# Mutational analysis of a minibinder against a bacterial mobilization protein

The target was a bacterial mobilization protein, or possibly one domain of it. Its binding site combined a largely hydrophobic helical surface with a positively charged loop whose backbone was open to hydrogen bonding.

Target sequence: MAMKLKNLPQSQPNQSNQSNQPNQRLSSRLEIRLSDSDYNQIKAKAEQVNLSMSDFMRRAALKRAMPRPLAAFDLKAYQVLCNIDAQLRIAGNNLNQLTKACNSAVALGEPVVVNTGLLESVQQLIRENGNAIKTIVANLAKSTVR

Starting 74-residue minibinder: MMSLTERIKYKAGSRLLKLFVDYMFEDDDSDDTEEEKKEDVKEYIKQHDKLKEIFGFLVPPEDLEELVDEVFSE

The two are predicted to dock like this:
């Protein structure tokens, strides 16, 4: 099999591309001849893992790991995010009870050792994180099938 | 120190990252070195908006790459 060598190009800025954006530049080229049957089999295998033929062949020849589909991982991510949401809801409920107790003490003229402004700031952070989780979870639900 | 919400999120992010690494390399028979696996994880997260959104919410961005390295040392 003949190997065709090409000069290394002058530097170009590394450009963002879809999949397979390594930090290192791909500066060398190899051409190979394939039967139509082998070409179609390699093409089908590359498509199964969502790689270009060249990326697939490079990983296969170097015995690198192949990418796996994200769909099965999406369920694990969903479960973790729902657990965080539950923990934040419990913390928020406890802070609401503490805030109510502090407000009642102030109304009765009793001493309060807790800064109620700080409590409300923490409650706001909990609400903001809960809202962010709901957005992320909704985005996962839209794409979990695929 | 980290707030309560940051501690909850960081612990969950670490657990989820370990699950992701285990998933990526389940039944792996490649010749990848540990450093090549670490680089693949970091790059895969950067390339996928879904993963970037999830881990960016859970883990401070300055800590994520260090956390990847830590998961492999377990």
């Amino acid at each position: 099999m003949a190997m065709k060598l090409k000069n290394l190009p002058q530097s170009q800025p590394n450009q963002s591309n879809q999949s397979n954006q390594p930090n290192q530049r791909l500066s060398s080229r190899l051409e190979i001849r394939l039967s139509d049957s082998d070409y179609n089999q390699i093409k089908a295998k590359a498509e199964q893992v969502n790689l270009s033929m060249s990326d697939f062949m490079r990983r296969a020849a170097l015995k690198r790991a192949m990418p796996r589909p994200l769909a099965a991982f999406d369920l694990k991510a969903y479960q973790v995010l729902c657990n965080i949401d539950a923990q934040l809801r419990i913390a928020g409920n406890n802070l609401n009870q503490l805030t109510k107790a502090c407000n009642s003490a102030v109304a009765l003229g009793e001493p309060v050792v807790v800064n109620t402004g700080l409590l409300e700031s923490v409650q706001q952070l909990i609400r903001e994180n809960g809202n962010a989780i709901k957005t992320i979870v909704a985005n996962l639900a839209k794409s979990t099938v695929r | 120190m980290m707030s309560l919400t940051e501690r909850i999120k960081y612990k969950a992010g670490s657990r989820l990252l370990k699950l992701f690494v285990d998933y990526m390399f389940e039944d792996d028979d490649s010749d990848d070195t540990e450093e090549e696996k670490k680089e693949d994880v970091k790059e895969y997260i950067k390339q996928h908006d879904k993963l970037k959104e999830i881990f960016g919410f859970l883990v401070p961005p300055e800590d994520l790459e260090e956390l990847v390295d830590e998961v492999f040392s377990e």

All structures were predicted and all changes in binding were scored by a computer model, so nothing here was measured. Each variant was made from and compared with the template, the best design up to that point.

## 1. L19->T and I54->F

In the starting binder, L19 in helix 1 grazed target F73 and K76, while I54 in helix 3 rested against target L140. The variant carrying L19->T and I54->F scored below the template. It could not be placed reliably on the target, so lost hydrophobic surface at 19 and crowding at 54 both remained possible causes.

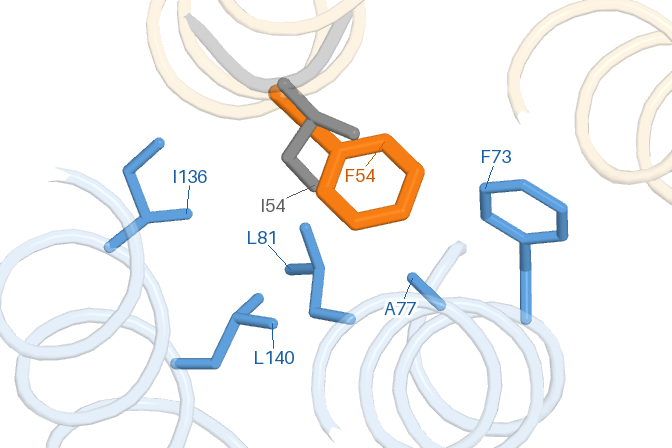
I54->F overlaid on the template's pose, with the old side chain gray, the new one orange, and target F73, A77, L81, I136 and L140 blue. Throughout, dashed lines are the polar contacts of just the one model drawn; the text follows the consensus of the predictions, so the two can differ.

## 2. D32->Q and E36->K

D32->Q and E36->K replaced two acids that lay against target R64, with D32 also forming a salt bridge to it and a hydrogen bond to the target A65 backbone. The pair was computed to be unfavorable and gave no dependable pose. Shifting charge toward positive probably suited this basic loop poorly.

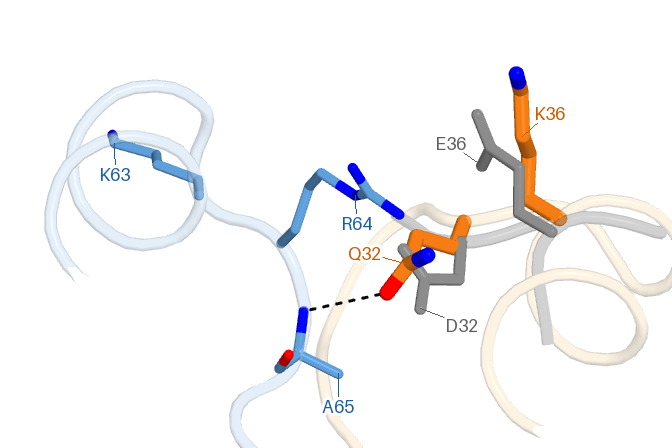
D32->Q and E36->K beside target K63, R64 and A65.

## 3. F20->Q

F20->Q exchanged a helix 1 ring that contacted target F73 for a polar amide. The variant scored below the template. Its binding mode was uncertain, but loss of the aromatic pairing was a likely explanation.

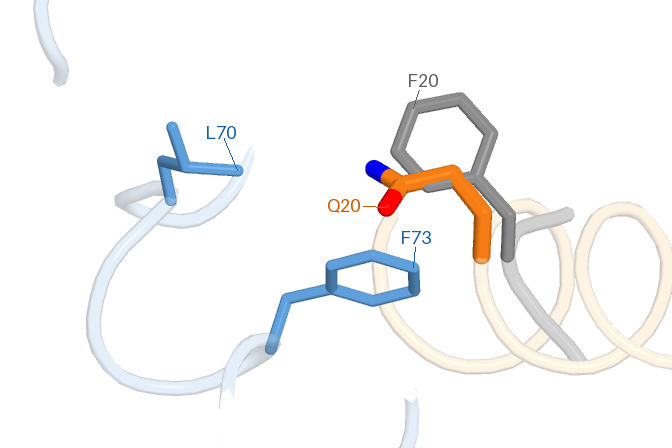
F20->Q near target L70 and F73.

## 4. M24->Q and D31->E

M24->Q altered a residue in marginal contact with target R68, while D31->E lengthened a loop acid that held target K63 through a salt bridge and a backbone hydrogen bond. This variant scored above the template and replaced it.

Binder Q24 hydrogen-bonded to the backbone of target R68 and P69, whereas E31 kept its backbone bond without the salt bridge. An amide is well suited to exposed backbone, making Q24 a plausible contributor, although neither mutation was tested alone.

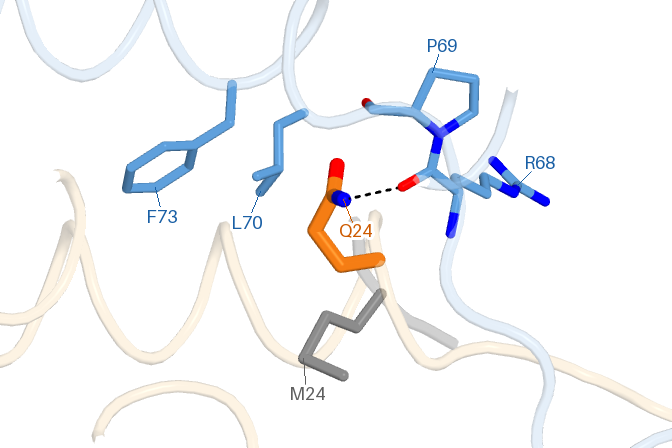
M24->Q with target R68, P69, L70 and F73.

## 5. L16->F and D29->T

Binder L16 sat among target F73, K76, A77 and V80, and loop residue D29 only brushed target K63. Together, L16->F and D29->T were computed to be strongly unfavorable. No trustworthy complex emerged. The ring may have been too bulky for the leucine's niche, though the lost acid could also have mattered.

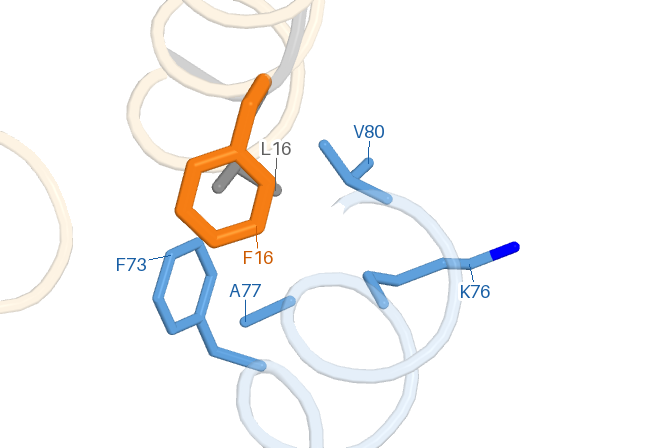
L16->F overlaid on the template's pose, among target F73, K76, A77 and V80.

## 6. K50->R

K50->R changed a helix 3 lysine that formed a salt bridge with target D74, touched target L140 and hydrogen-bonded to target S143. The score was essentially unchanged, and the template was kept. Arginine preserved the D74 and L140 contacts without the hydrogen bond, suggesting that either cation could serve.

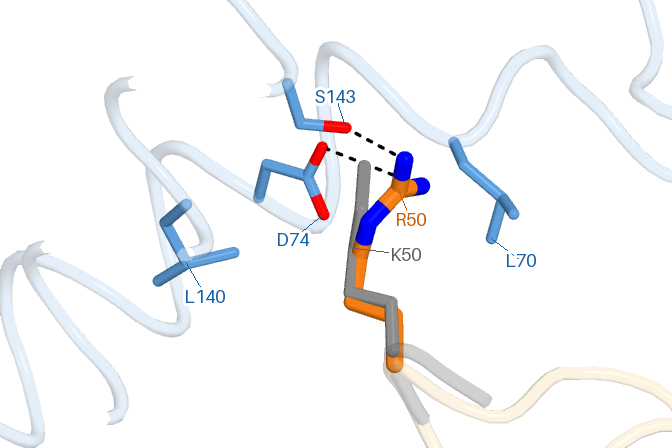
K50->R with target L70, D74, L140 and S143.

## 7. I8->N and D40->R

Binder I8 lay against target I84 and Q87, and D40 in helix 2 formed salt bridges with target R59 and R64. With I8->N and D40->R, the design scored far below the template. Its placement was unresolved, but repulsion between arginines and a polar group on a hydrophobic patch were both plausible penalties.

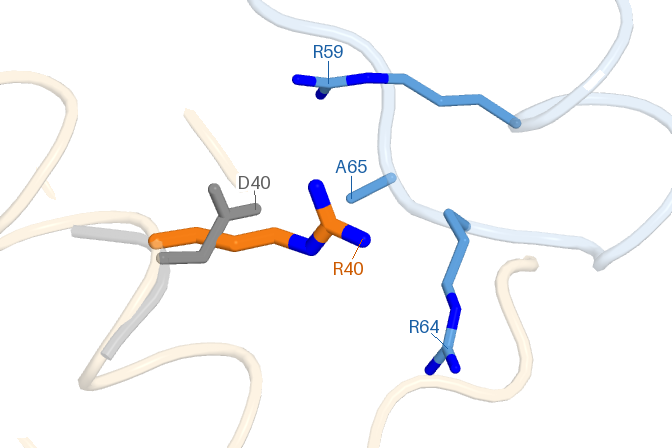
D40->R near target R59, R64 and A65.

## 8. K37->R

K37->R modified a helix 2 lysine with no persistent target contact. The mutation was computed to be highly favorable and was carried into the template.

R37 now lay against target A65. Binder E36 gained a salt bridge to target R64 as D32 lost its own, and D40 exchanged its salt bridge to target R59 for simple packing. The broader guanidinium group may have reseated helix 2 against the loop.

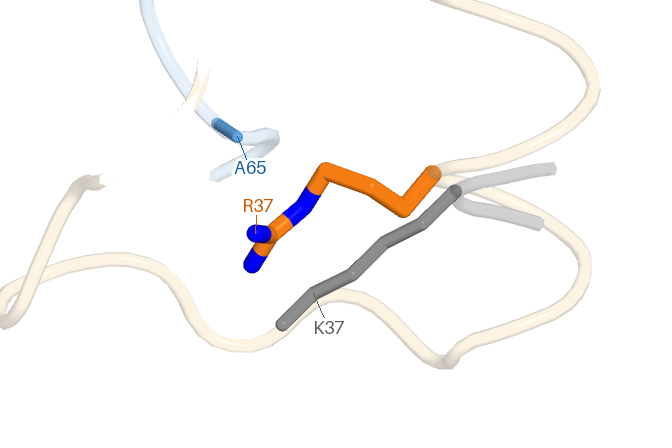
K37->R beside target A65.

## 9. E34->I

Binder E34, also in helix 2, had no lasting contact with the target. E34->I scored far below the template. Isoleucine likewise found no partner, but the salt bridges of binder D32, E36 and D40 reverted to their arrangement before K37->R. The effect was presumably indirect, since contacts at position 34 did not explain it.

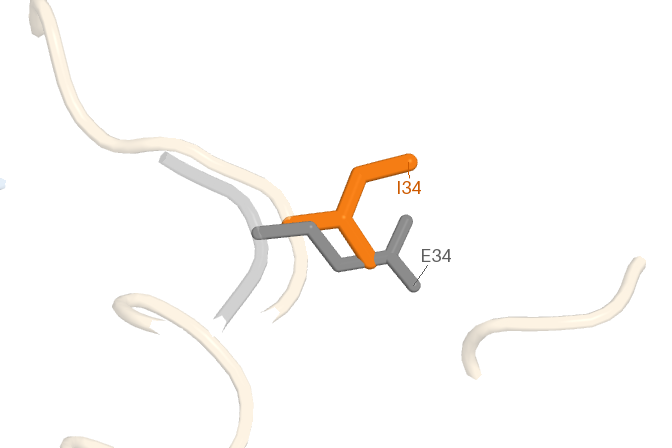
E34->I, with no target residue close enough to draw.

## 10. L4->M and A12->L

L4->M and A12->L changed helix 1, where L4 skimmed target A91 and A12 fitted against target I84. The combination was computed to be unfavorable. M4 made no stable contact, L12 only grazed target N129 and I133, and binder I8 lost its hold on target I84 and Q87. A larger residue at 12 may have displaced the helix.

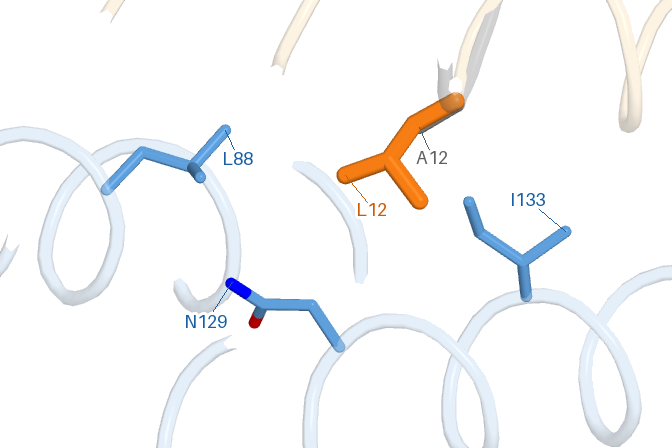
A12->L near target L88, N129 and I133, with the template overlaid on the new pose.

## 11. K9->Q

K9->Q neutralized a helix 1 lysine that hydrogen-bonded to target N129. The resulting design scored below the template. Q9 contacted target L88 instead, and binder I8 again left target I84 and Q87. The lysine's long reach probably helped keep the helix aligned.

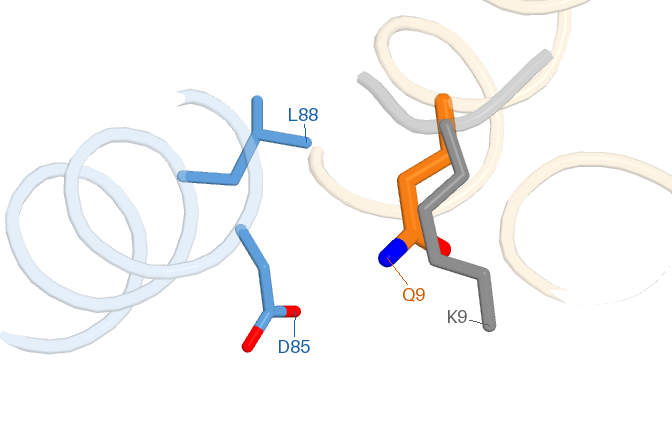
K9->Q near target D85 and L88, with the template overlaid on the new pose.

## 12. E36->K and E39->D

E36->K reversed the charge of a salt-bridge partner of target R64, and E39->D shortened an acid that just reached target P22 and N23. This pair scored below the template. K36 retained only a glancing contact with R64, and D39 had no steady partner. Charge repulsion was a likely factor, consistent with variant 2, although E36->K was never isolated.

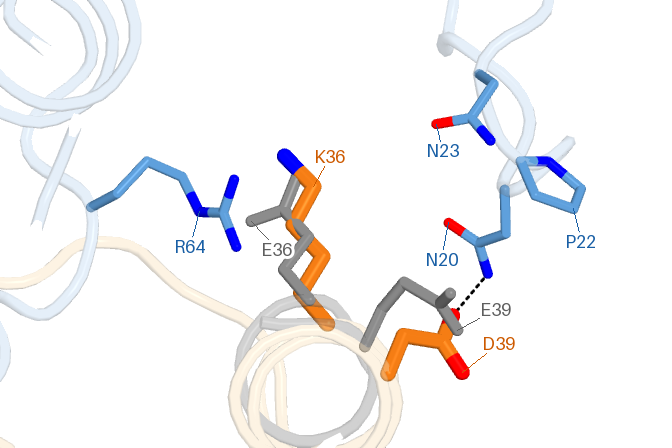
E36->K and E39->D with target N20, P22, N23 and R64.

## 13. L17->A and Q24->D

Binder L17 made no sustained target contact, whereas binder Q24 bonded to the backbone of target R68 and P69 and touched target F73. Combining L17->A with Q24->D was computed to be very unfavorable.

D24 gained a salt bridge to target K76 but lost the side-chain bonds to the loop backbone, probably because a carboxylate cannot donate hydrogen bonds. Trimming L17 may also have loosened the binder's own fold.

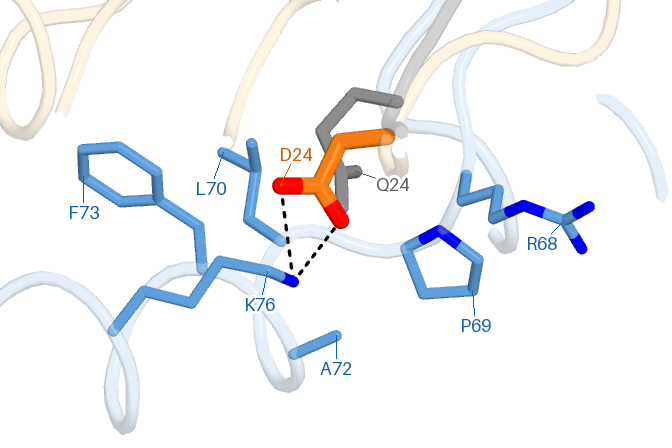
Q24->D with target R68, P69, L70, A72, F73 and K76.

## 14. Y23->F and D40->E

Y23->F removed the hydroxyl from a residue lightly touching target R68, and D40->E extended an acid that contacted target R59 and paired with target R64. The variant scored below the template. Yet F23 met target K76 and made a backbone hydrogen bond to R68, while E40 formed salt bridges with target R58, R59 and R64. These richer contacts did not account for the result.

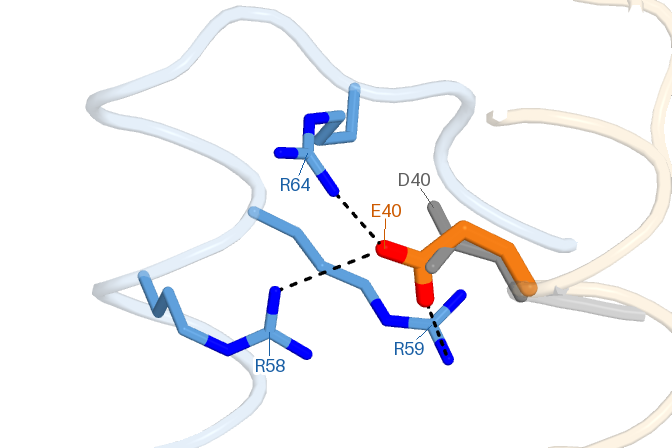
D40->E with target R58, R59 and R64.

## 15. T5->E and D32->E

Binder T5 rested on target L88, while D32 touched target R64 and bonded to the target A65 backbone. T5->E with D32->E was computed to be unfavorable. E5 hydrogen-bonded to target N129 instead, and E32 kept its contacts and spread onto A65, which binder R37 no longer reached. Either a charge near hydrophobic surface or displacement of R37 could have been responsible.

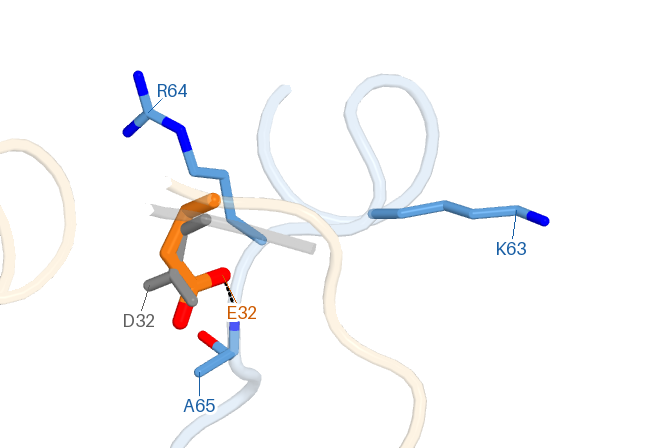
D32->E beside target K63, R64 and A65.

## 16. E36->V and L58->Q

E36->V replaced the acid paired with target R64, and L58->Q changed a helix 3 leucine at the fringe of target L81 and I84. The design scored far below the template and had no well-defined pose. Removing a salt bridge, adding polarity beside hydrophobic residues, or both may have caused the drop.

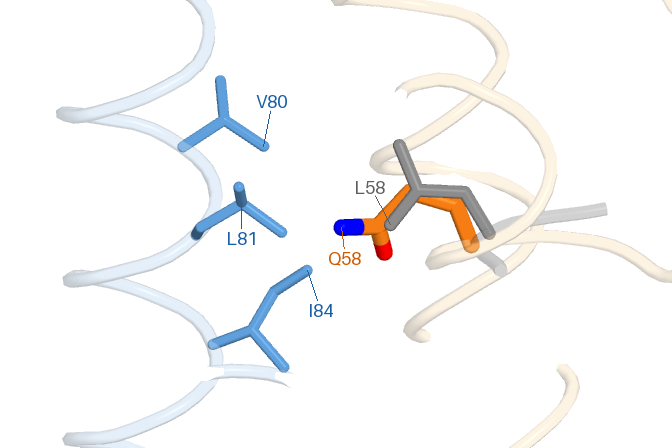
L58->Q overlaid on the template's pose, near target V80, L81 and I84.

## 17. K9->S and H48->E

Binder K9 hydrogen-bonded to target N129, and loop residue H48 to the backbone of target N50. K9->S and H48->E were together computed to be highly unfavorable. The binder shifted, leaving S9 without a stable partner and E48 against target L70. The two lost bonds may have helped fix its orientation.

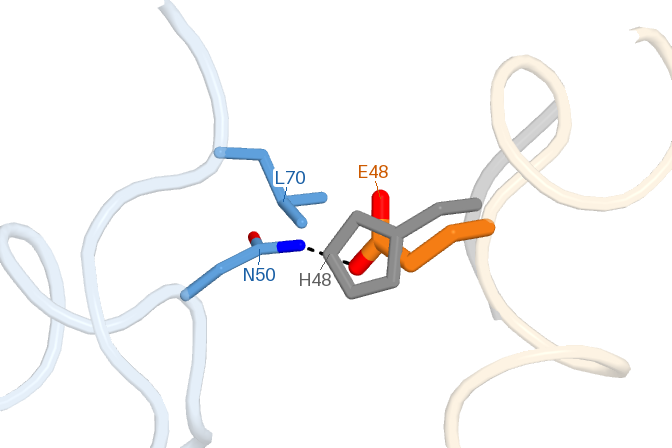
H48->E near target N50 and L70, with the template overlaid on the new pose.

## 18. F57->L

F57->L replaced a helix 3 ring that spanned target L81, N129, A132, I133 and I136. This single mutation scored far below the template. Leucine reached only I136, and binder T5 and I8 also lost their packing. The ring appeared to fill a broad pocket and to help position helix 1.

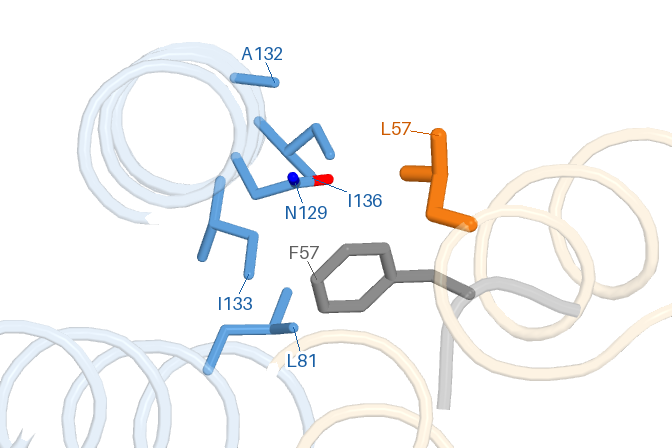
F57->L among target L81, N129, A132, I133 and I136.

## 19. L19->F and K50->R

L19->F enlarged a residue lying against target K76, and K50->R changed the lysine that contacted target D74 and L140. The variant scored above the template and succeeded it.

F19 reached target F73 as well as K76, while R50 kept the D74 salt bridge and hydrogen-bonded to target S143. Because K50->R alone had been neutral, the added aromatic contact was the likelier cause, although that comparison used an earlier template.

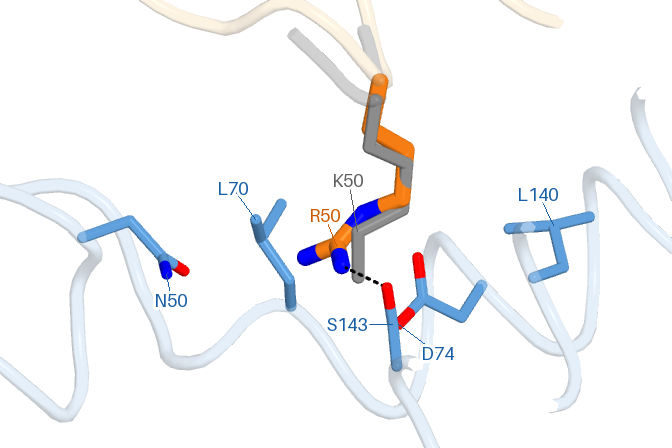
K50->R with target N50, L70, D74, L140 and S143.

## Final design and target preferences

The best design carried L19->F, M24->Q, D31->E, K37->R and K50->R. It scored far above the starting binder, and its interface was predicted with confidence.

Final sequence: MMSLTERIKYKAGSRLLKFFVDYQFEDDDSEDTEEERKEDVKEYIKQHDRLKEIFGFLVPPEDLEELVDEVFSE

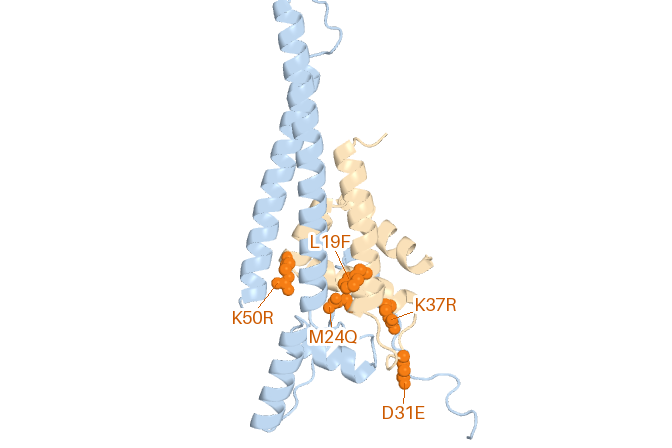
The final complex, with the target pale blue, the binder pale orange and side chains that differ from the start as orange spheres.

On the target's helices, the predictions favored closely fitted hydrophobic side chains: binder L16, F19 and F20 around target F73, I8 and a small A12 against target I84, and the full F57 ring in the pocket lined by target L81, I133 and I136. Polar anchors bordered this core, with binder K9 bonded to target N129, H48 to the target N50 backbone, and lysine or arginine at 50 paired with target D74.

Along the basic loop, they favored glutamine at binder position 24 to bond with exposed backbone, arginine at 37 against target A65, and acids at 32, 36 and 40 near target R64. Glutamate at 34 was preferred to isoleucine despite making no steady contact.

The clearest changes to avoid, by these predictions, were shrinking binder F57, making F20 polar and replacing K9. Paired mutations also argued, less directly, against extra bulk at 12 or 16, lost or reversed charge at 32, 36 and 40, and longer acids at 32 or 40. Additional salt bridges did not by themselves ensure stronger predicted binding.